The target is the mannitol repressor from Gammaproteobacteria.

Target sequence: MDTELSSEEERLVFIIRATNVVETMMKRVISAFIEAPEHRLGFVNSYLLNNSTMSFGAKVKLILVIAKELSLKVDKNAFHVLLSRRNAFAHQDHLESVRLMSQPDGTPNVSFVVESIKSSGTLEAVSQKQAFSEFVRAHAGVESDLNRLIASLEK

Starting minibinder sequence: MTEEDEEFLVNRLMTEFVRVVDNGEDTPELQEWFLEEAERLYRRSKSPEVRRMIAAFFRFFKELIEEIEERRQ

The two are predicted to dock like this:
Amino acid sequence: MDTELSSEEERLVFIIRATNVVETMMKRVISAFIEAPEHRLGFVNSYLLNNSTMSFGAKVKLILVIAKELSLKVDKNAFHVLLSRRNAFAHQDHLESVRLMSQPDGTPNVSFVVESIKSSGTLEAVSQKQAFSEFVRAHAGVESDLNRLIASLEK
Amino acid sequence: MTEEDEEFLVNRLMTEFVRVVDNGEDTPELQEWFLEEAERLYRRSKSPEVRRMIAAFFRFFKELIEEIEERRQ
């Protein structure tokens, strides 16, 4: 699978599945922090922490508060980058997000991009390759921080 | 092994690869280990989605190694 369209689909699948892994870890941290008894974990995970009740972004906010309560340092920027890049890929019509750009020497360049709205309100276009790399690095930091939180809470 | 277990392993593989590279601990031997492990998961998995995750890892791996080699020149 070496075509650009194939690579775009592969990146999207990775981002969706990696985000699901992170969400499972976040649910595990939250459940452990509130000391949910084993017989209530089904209720907590299925109703309280379900995405239709509590969004991914809301869970991130809880994780940051939990980390502060435990006096454990986490990379807050990594969590925000993870969410930003996941949302950019999830909301894009990625097959139609192609830009033709002129290079300094006048030759055209075709790039596959994702678009997101910055906190300033301006639209940003970033190459899918760069956005994926940023996601992967943020994901690695988030997973590391969540593992530390899980280890602290489940001792 | 479930699809969820495979997803977790692919995520760990990516996370460890990034950590090893960012810490400057990547040797050619470790690079080969990461590729061999990814290939084993790819061949064993019956999940098209897990296979796509591993393909994304292969592409990222290649891109990162090329970046490292360019810096050495």
């Amino acid at each position: 699978m070496d075509t650009e369209l194939s690579s775009e689909e592969e990146r999207l699948v990775f981002i969706i599945r990696a985000t699901n892994v992170v969400e499972t870890m976040m649910k595990r941290v939250i459940s452990a922090f509130i000391e949910a008894p084993e017989h209530r974990l089904g209720f907590v995970n299925s109703y309280l922490l379900n995405n239709s009740t509590m969004s991914f972004g809301a869970k991130v906010k809880l994780i940051l508060v939990i980390a502060k309560e435990l006096s454990l340092k986490v990379d807050k920027n990594a969590f925000h980058v993870l969410l930003s890049r996941r949302n950019a890929f999830a909301h894009q019509d990625h097959l139609e997000s192609v830009r033709l750009m002129s290079q300094p020497d006048g030759t055209p360049n075709v790039s596959f991009v994702v678009e997101s709205i910055k906190s300033s309100g301006t639209l940003e276009a970033v190459s899918q390759k760069q956005a994926f790399s940023e996601f992967v690095r943020a994901h690695a930091g988030v997973e590391s921080d969540l593992n530390r939180l899980i280890a602290s809470l489940e001792k | 092994m479930t699809e969820e277990d495979e997803e977790f392993l692919v995520n760990r593989l990516m996370t460890e690869f990034v950590r090893v590279v960012d810490n400057g601990e990547d040797t050619p031997e470790l690079q080969e280990w990461f590729l061999e492990e990814a290939e084993r998961l790819y061949r064993r998995s019956k999940s098209p989605e897990v296979r796509r995750m591993i393909a994304a890892f292969f592409r990222f791996f290649k891109e990162l190694i090329e970046e490292i080699e360019e810096r050495r020149q």

All structures and binding effects here are computed estimates that would need experimental confirmation.

The predicted outcome of D22E/E49Y for engagement of the target was little change. On the binder's first helix, the longer E22 kept the salt bridge that D22 had made with target R137. On the third helix, Y49 gave up the glutamate's salt bridge to target R17 and leaned against target V13 instead. Gains and losses may have offset each other, and the starting design remained the reference.

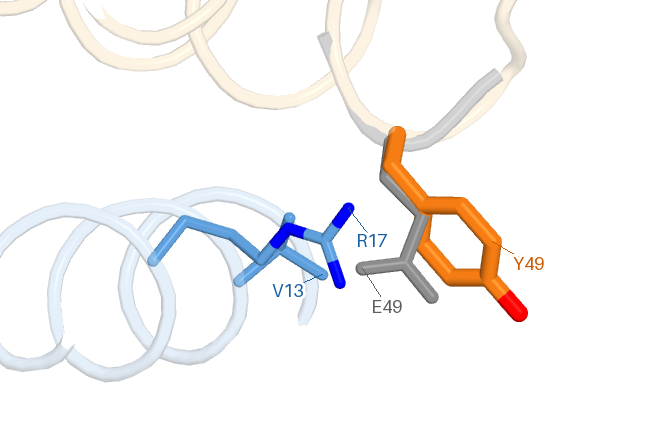
E49Y beside target V13 and R17, with the old side chain in gray, the new one in orange and target residues in blue. The close-ups each come from a single predicted structure, whose polar contacts are dashed; the text goes by what most predictions agree on, which may be fewer bonds.

R19K/L64Q was evaluated for its predicted effect on binding, and the call was favorable. Neither arginine nor lysine at binder position 19 held a steady contact. L64, on the third helix, had only grazed target R137, whereas Q64 hydrogen-bonded to it, and binder V18 also settled against that arginine. An amide plausibly suits a charged neighbor better than leucine does, though the two mutations were not tested separately. This variant became the reference.

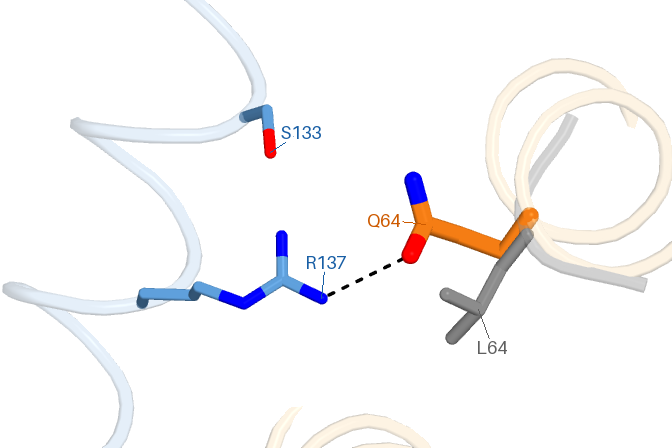
L64Q with target S133 and R137.

Relative to the reference, E63Q weakened the modelled association. Binder E63, on the third helix, had formed a salt bridge with target R11 and rested against target K129. Glutamine, similar in size but uncharged, lost both contacts and hydrogen-bonded to target S133 instead. This basic patch appears to want a negative charge, and the mutation was dropped.

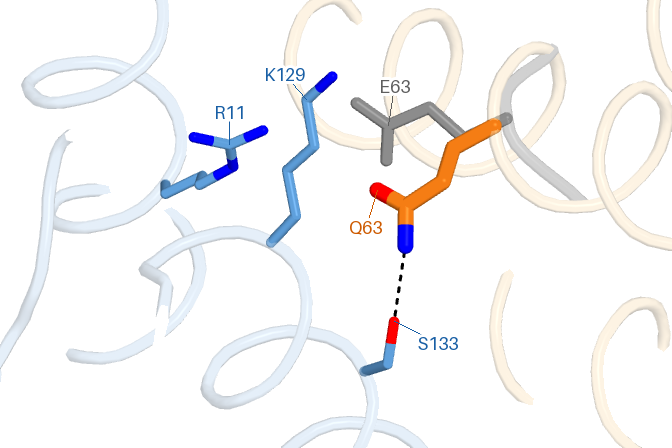
E63Q with target R11, K129 and S133.

With E7F/A56H, the binder was predicted to bind far worse, and it could no longer be placed reliably on the target. Binder E7 had made a salt bridge with target R17, while A56 had nestled against target E10 and F14. Phenylalanine removed a charge, and histidine put a ring where a methyl group had fitted. This variant alone could not show which mattered, and it was discarded.

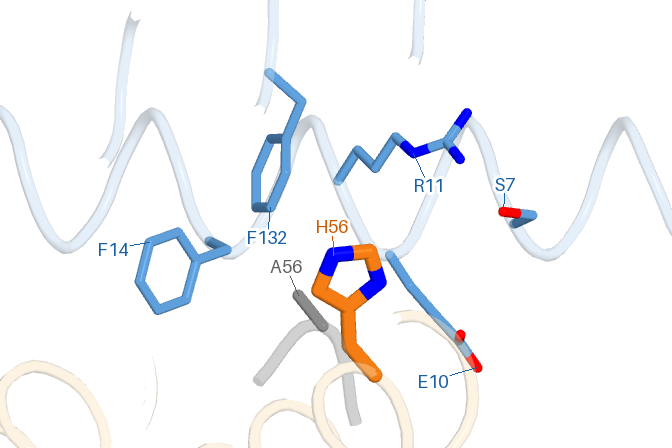
A56H among target S7, E10, R11, F14 and F132.

The computed outcome of V21E/M53F was a large loss, again without a dependable bound structure. Binder V21 had only brushed target R137, but M53, on the third helix, had lain against target V13, F14 and R17. A rigid ring may fit that surface less easily than flexible methionine, although the new glutamate could also have contributed. Neither mutation was kept.

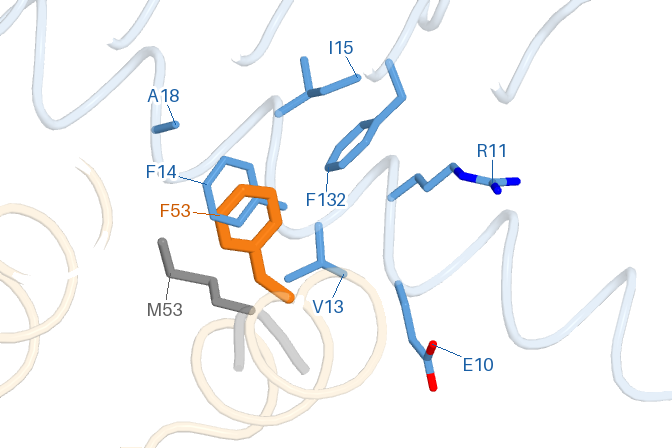
M53F laid onto the earlier design's pose, near target V13, F14 and A18.

For F8K/V21I, the call on predicted binding was neutral. Binder F8, on the first helix, had made only glancing contact with target V21, and K8 lay more fully against it. Binder I21 skimmed target R137 just as valine had. Both positions seemed peripheral, and the reference stayed as it was.

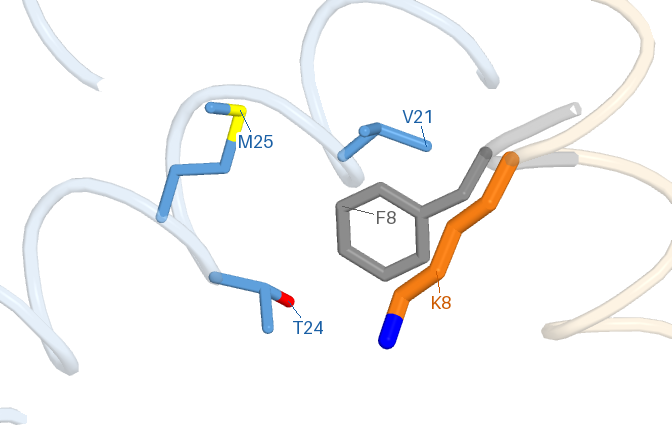
F8K with target V21, T24 and M25.

Compared with the reference, R52K strengthened the predicted association. Binder R52, on the third helix, had rested on target V13. Lysine kept that contact, added contacts with target E9 and E10, and formed a salt bridge with E9. Since both side chains are positive, the gain probably came from how the slimmer one fitted alongside E9. R52K was carried forward.

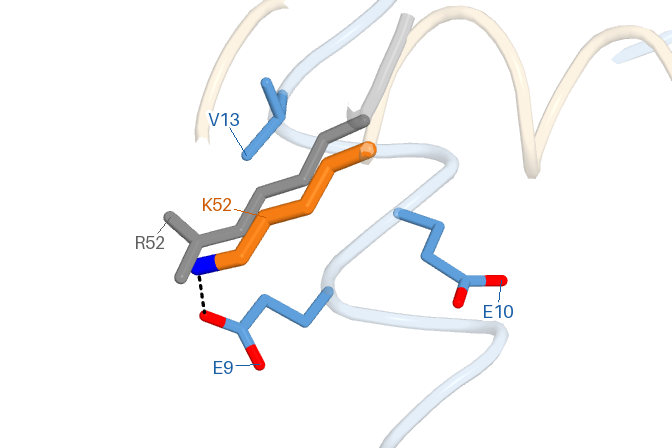
R52K with target E9, E10 and V13.

As for M53F/F60M, the binder was expected to bind far worse, and its position on the target became uncertain. Binder M53 had covered target F14 and R17, and F60 had sat against target F132, S133 and V136. The swap preserved the overall composition, suggesting that shape matters on this largely hydrophobic surface. M53F had now appeared in two large losses, though never alone. The variant was set aside.

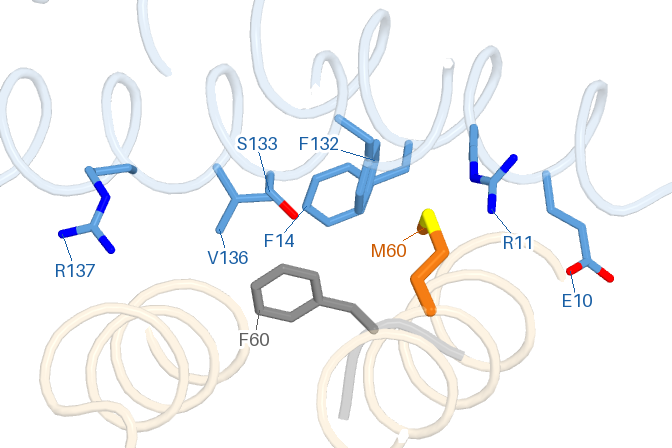
F60M with target F14, F132, S133 and V136 among its neighbors.

The predicted outcome of N11S/T15S was an improvement. On the first helix, binder N11 had touched target V21 and H139, and S11 kept only the V21 contact. S15 preserved threonine's hydrogen bond to target E143 and its contact with A140, and added a hydrogen bond to H139. Binder V18 also gained contact with target V136. The smaller side chains may have let the helix seat more snugly, and the pair entered the reference together.

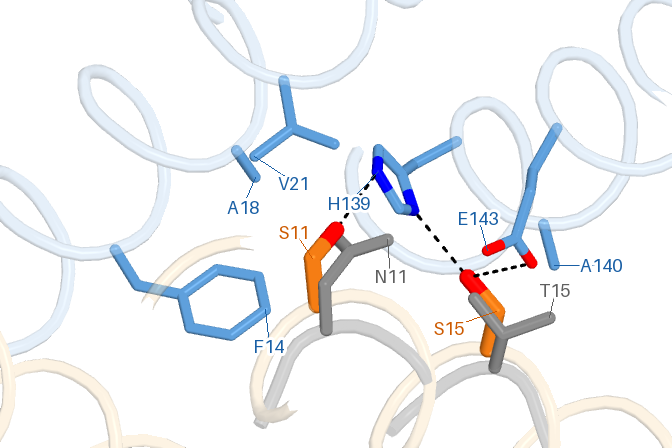
N11S/T15S with target V21, H139, A140 and E143 among their neighbors.

E3P was assessed next, and its computed effect on binding was neutral. Binder E3, near the start of the first helix, had formed a salt bridge with target R17. Proline made no lasting contact, while binder F8 moved against target V21. The bridge was probably dispensable because binder E7 and E49 also served R17, and proline is often tolerated in a helix's first turn. The reference kept E3.

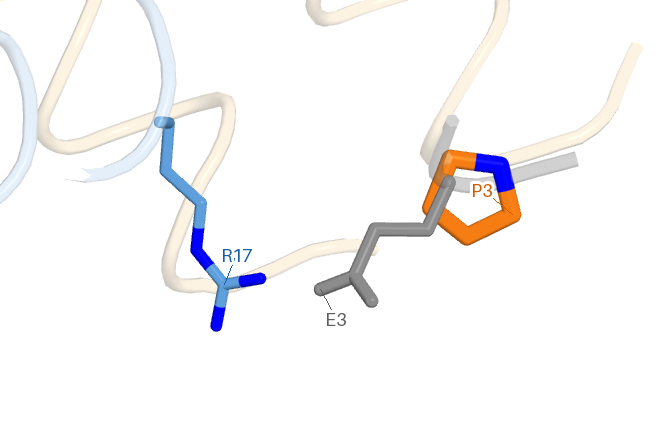
E3P with target R17.

Relative to the reference, F8D did not appreciably alter the modelled association. It replaced the binder's faint contact with target V21 by a negative charge near target E143, and binder E49 lost touch with target V13. Any repulsion seemed to cost little, consistent with position 8 lying at the rim of the interface. The mutation was not adopted.

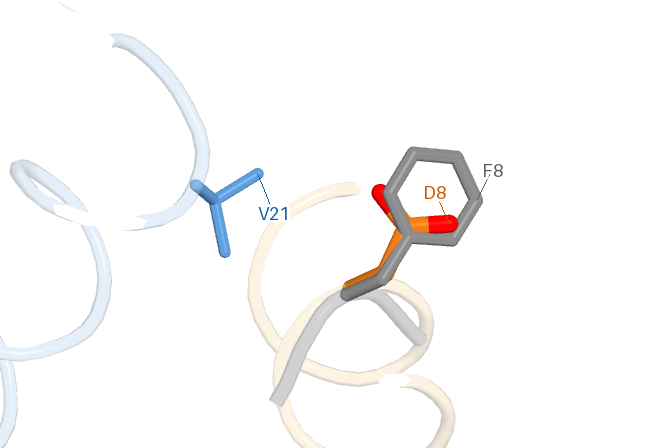
F8D with target V21.

With V18K, the binder ended up far worse in predicted binding, with no trustworthy placement on the target. Binder V18, on the first helix, had fitted against target V136, R137 and A140. Lysine likely brought too much length to this close-fitting spot, along with a positive charge beside an arginine. Valine stayed.

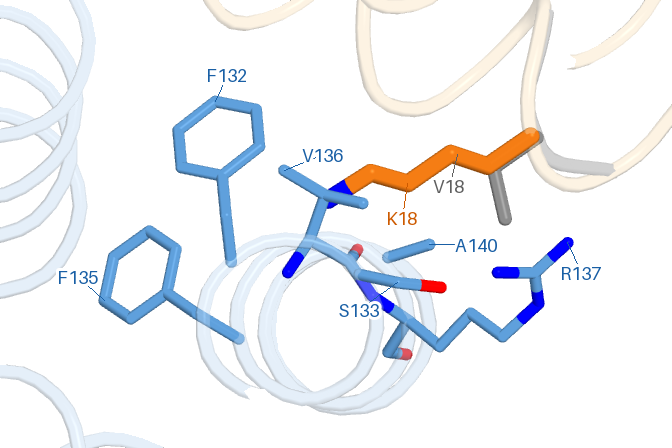
V18K laid onto the earlier design's pose, near target V136, R137 and A140.

The computed outcome of E3K/D22G for target engagement was a large loss, and the bound arrangement was left unresolved. Binder E3 and D22 had formed salt bridges with target R17 and R137, respectively. Lysine reversed one charge, while glycine removed the other and may have loosened the helix. The tolerance of E3P casts suspicion on D22G, but reversing a charge is harsher than removing it, so either could have been responsible. Both were discarded.

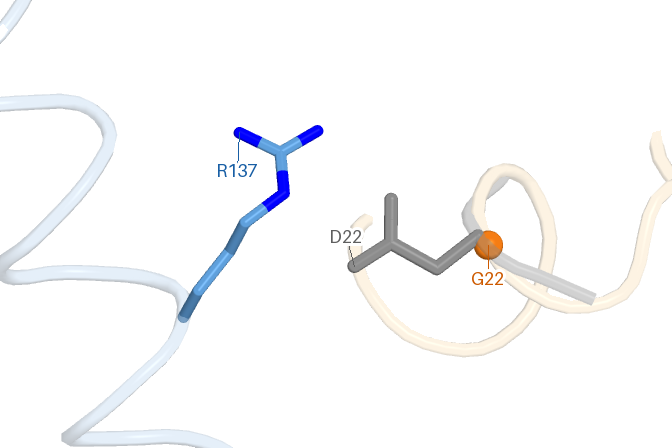
D22G laid onto the earlier design's pose, with target R137.

For M53Y/E63D, the predicted effect on binding was strongly unfavorable, and no convincing complex emerged. Tyrosine put another ring where binder M53 had fitted against target V13, F14 and R17. Aspartate kept the charge of binder E63 but may have been too short to reach target R11. Their separate effects remained unknown, and the reference was unchanged.

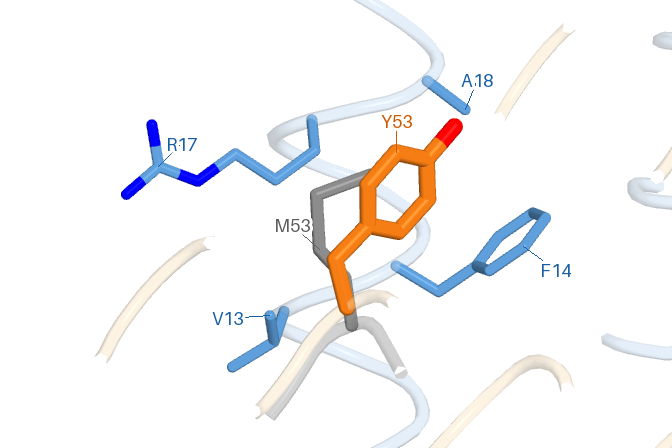
M53Y with target V13, F14, R17 and A18.

Against the reference, E7F left the predicted association about the same. Binder F7 still lay along target R17 but could not form the glutamate's salt bridge. Binder E3 lost its own bridge to R17, and E49 lost some contact, while F8 and M53 gained contact with target V21 and A18, respectively. This suggests that A56H drove the earlier E7F/A56H loss, although the reference had changed in between. E7F was not kept.

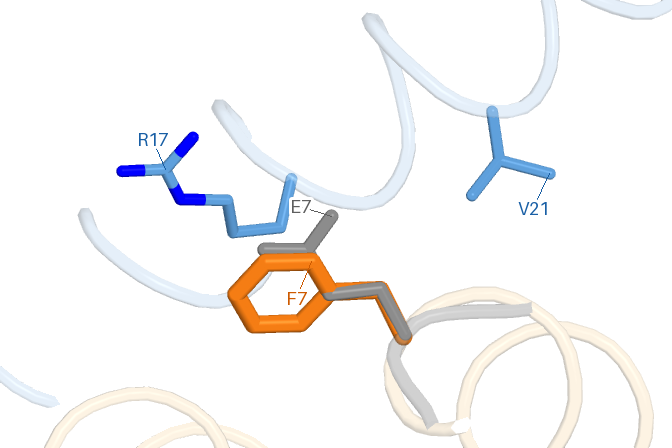
E7F with target R17 and V21.

As for E3Y/V18F, the binder was modelled as binding far worse. Binder Y3 lost the salt bridge to target R17, while F18 still touched target V136, R137 and A140. Elsewhere, binder S15 lost its hydrogen bond to target H139, S11 left target V21, and M14 left target F132. New contacts from binder F8 to target V21, T24 and M25 did not compensate. The bulky ring at 18 may have displaced the first helix, though E3Y could have played a part. The variant was dropped.

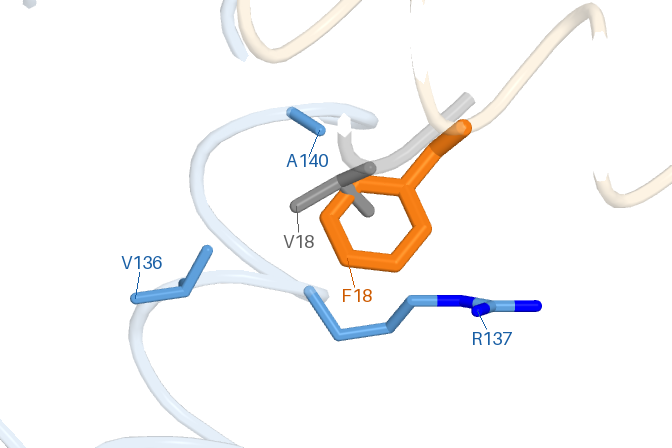
V18F with target V136, R137 and A140.

The predicted outcome of K52L was essentially no change. Binder L52 still rested against target E9 and V13 but lacked lysine's salt bridge to E9. This supports the idea that fit matters more than charge here. The reference retained K52.

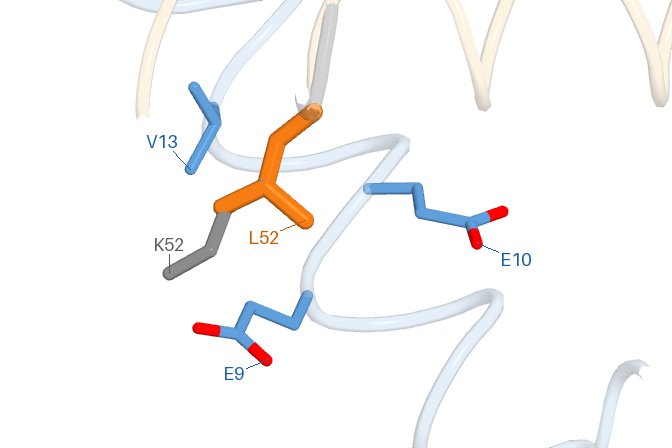
K52L with target E9, E10 and V13.

The best design overall carried N11S/T15S/R19K/R52K/L64Q. It was predicted to bind far better than the starting design, with a confidently modelled interface.

Final sequence: MTEEDEEFLVSRLMSEFVKVVDNGEDTPELQEWFLEEAERLYRRSKSPEVRKMIAAFFRFFKEQIEEIEERRQ

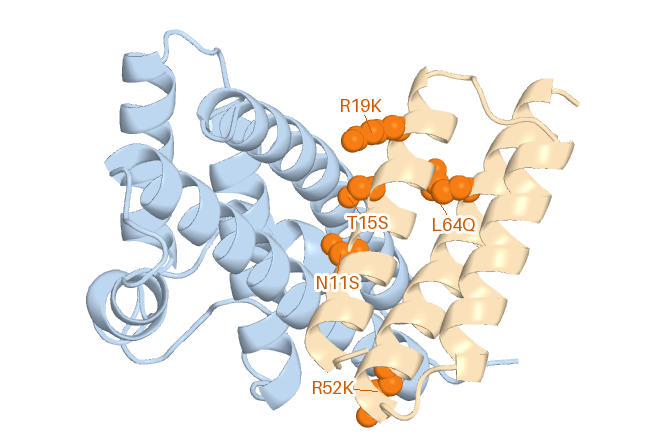
The final complex, with the target in pale blue, the binder in pale orange and side chains that differ from the start as orange spheres.

For this target, the predictions favor a close-fitting hydrophobic center presented by the binder's first and third helices. Binder M14, M53, A56 and F60 cover the surface around target F14, F132 and V136, while V18 fits against target V136, R137 and A140. Position 18 appears to need a compact nonpolar side chain, 53 a flexible one and 56 a small one. Lysine at 18 is best avoided. Rings at 18, 53 or 56 and methionine at 60 are also suspect, although they were tested only alongside other mutations.

Around that center, the predictions favor polar partners for the target's arginines. The clearest case is glutamate at binder position 63, facing target R11 and K129, where removing the charge hurt. An acid at 22 and glutamine at 64 engage target R137. Binder E3, E7 and E49 share target R17, and the modelled binding tolerated variants lacking any one of those acids. Serines at binder positions 11 and 15 were favored as a pair, with S15 hydrogen-bonding to target H139 and E143. At 52, lysine or leucine lying against target E9 and V13 served about equally well, and position 8 accepted aromatic, basic and acidic side chains alike.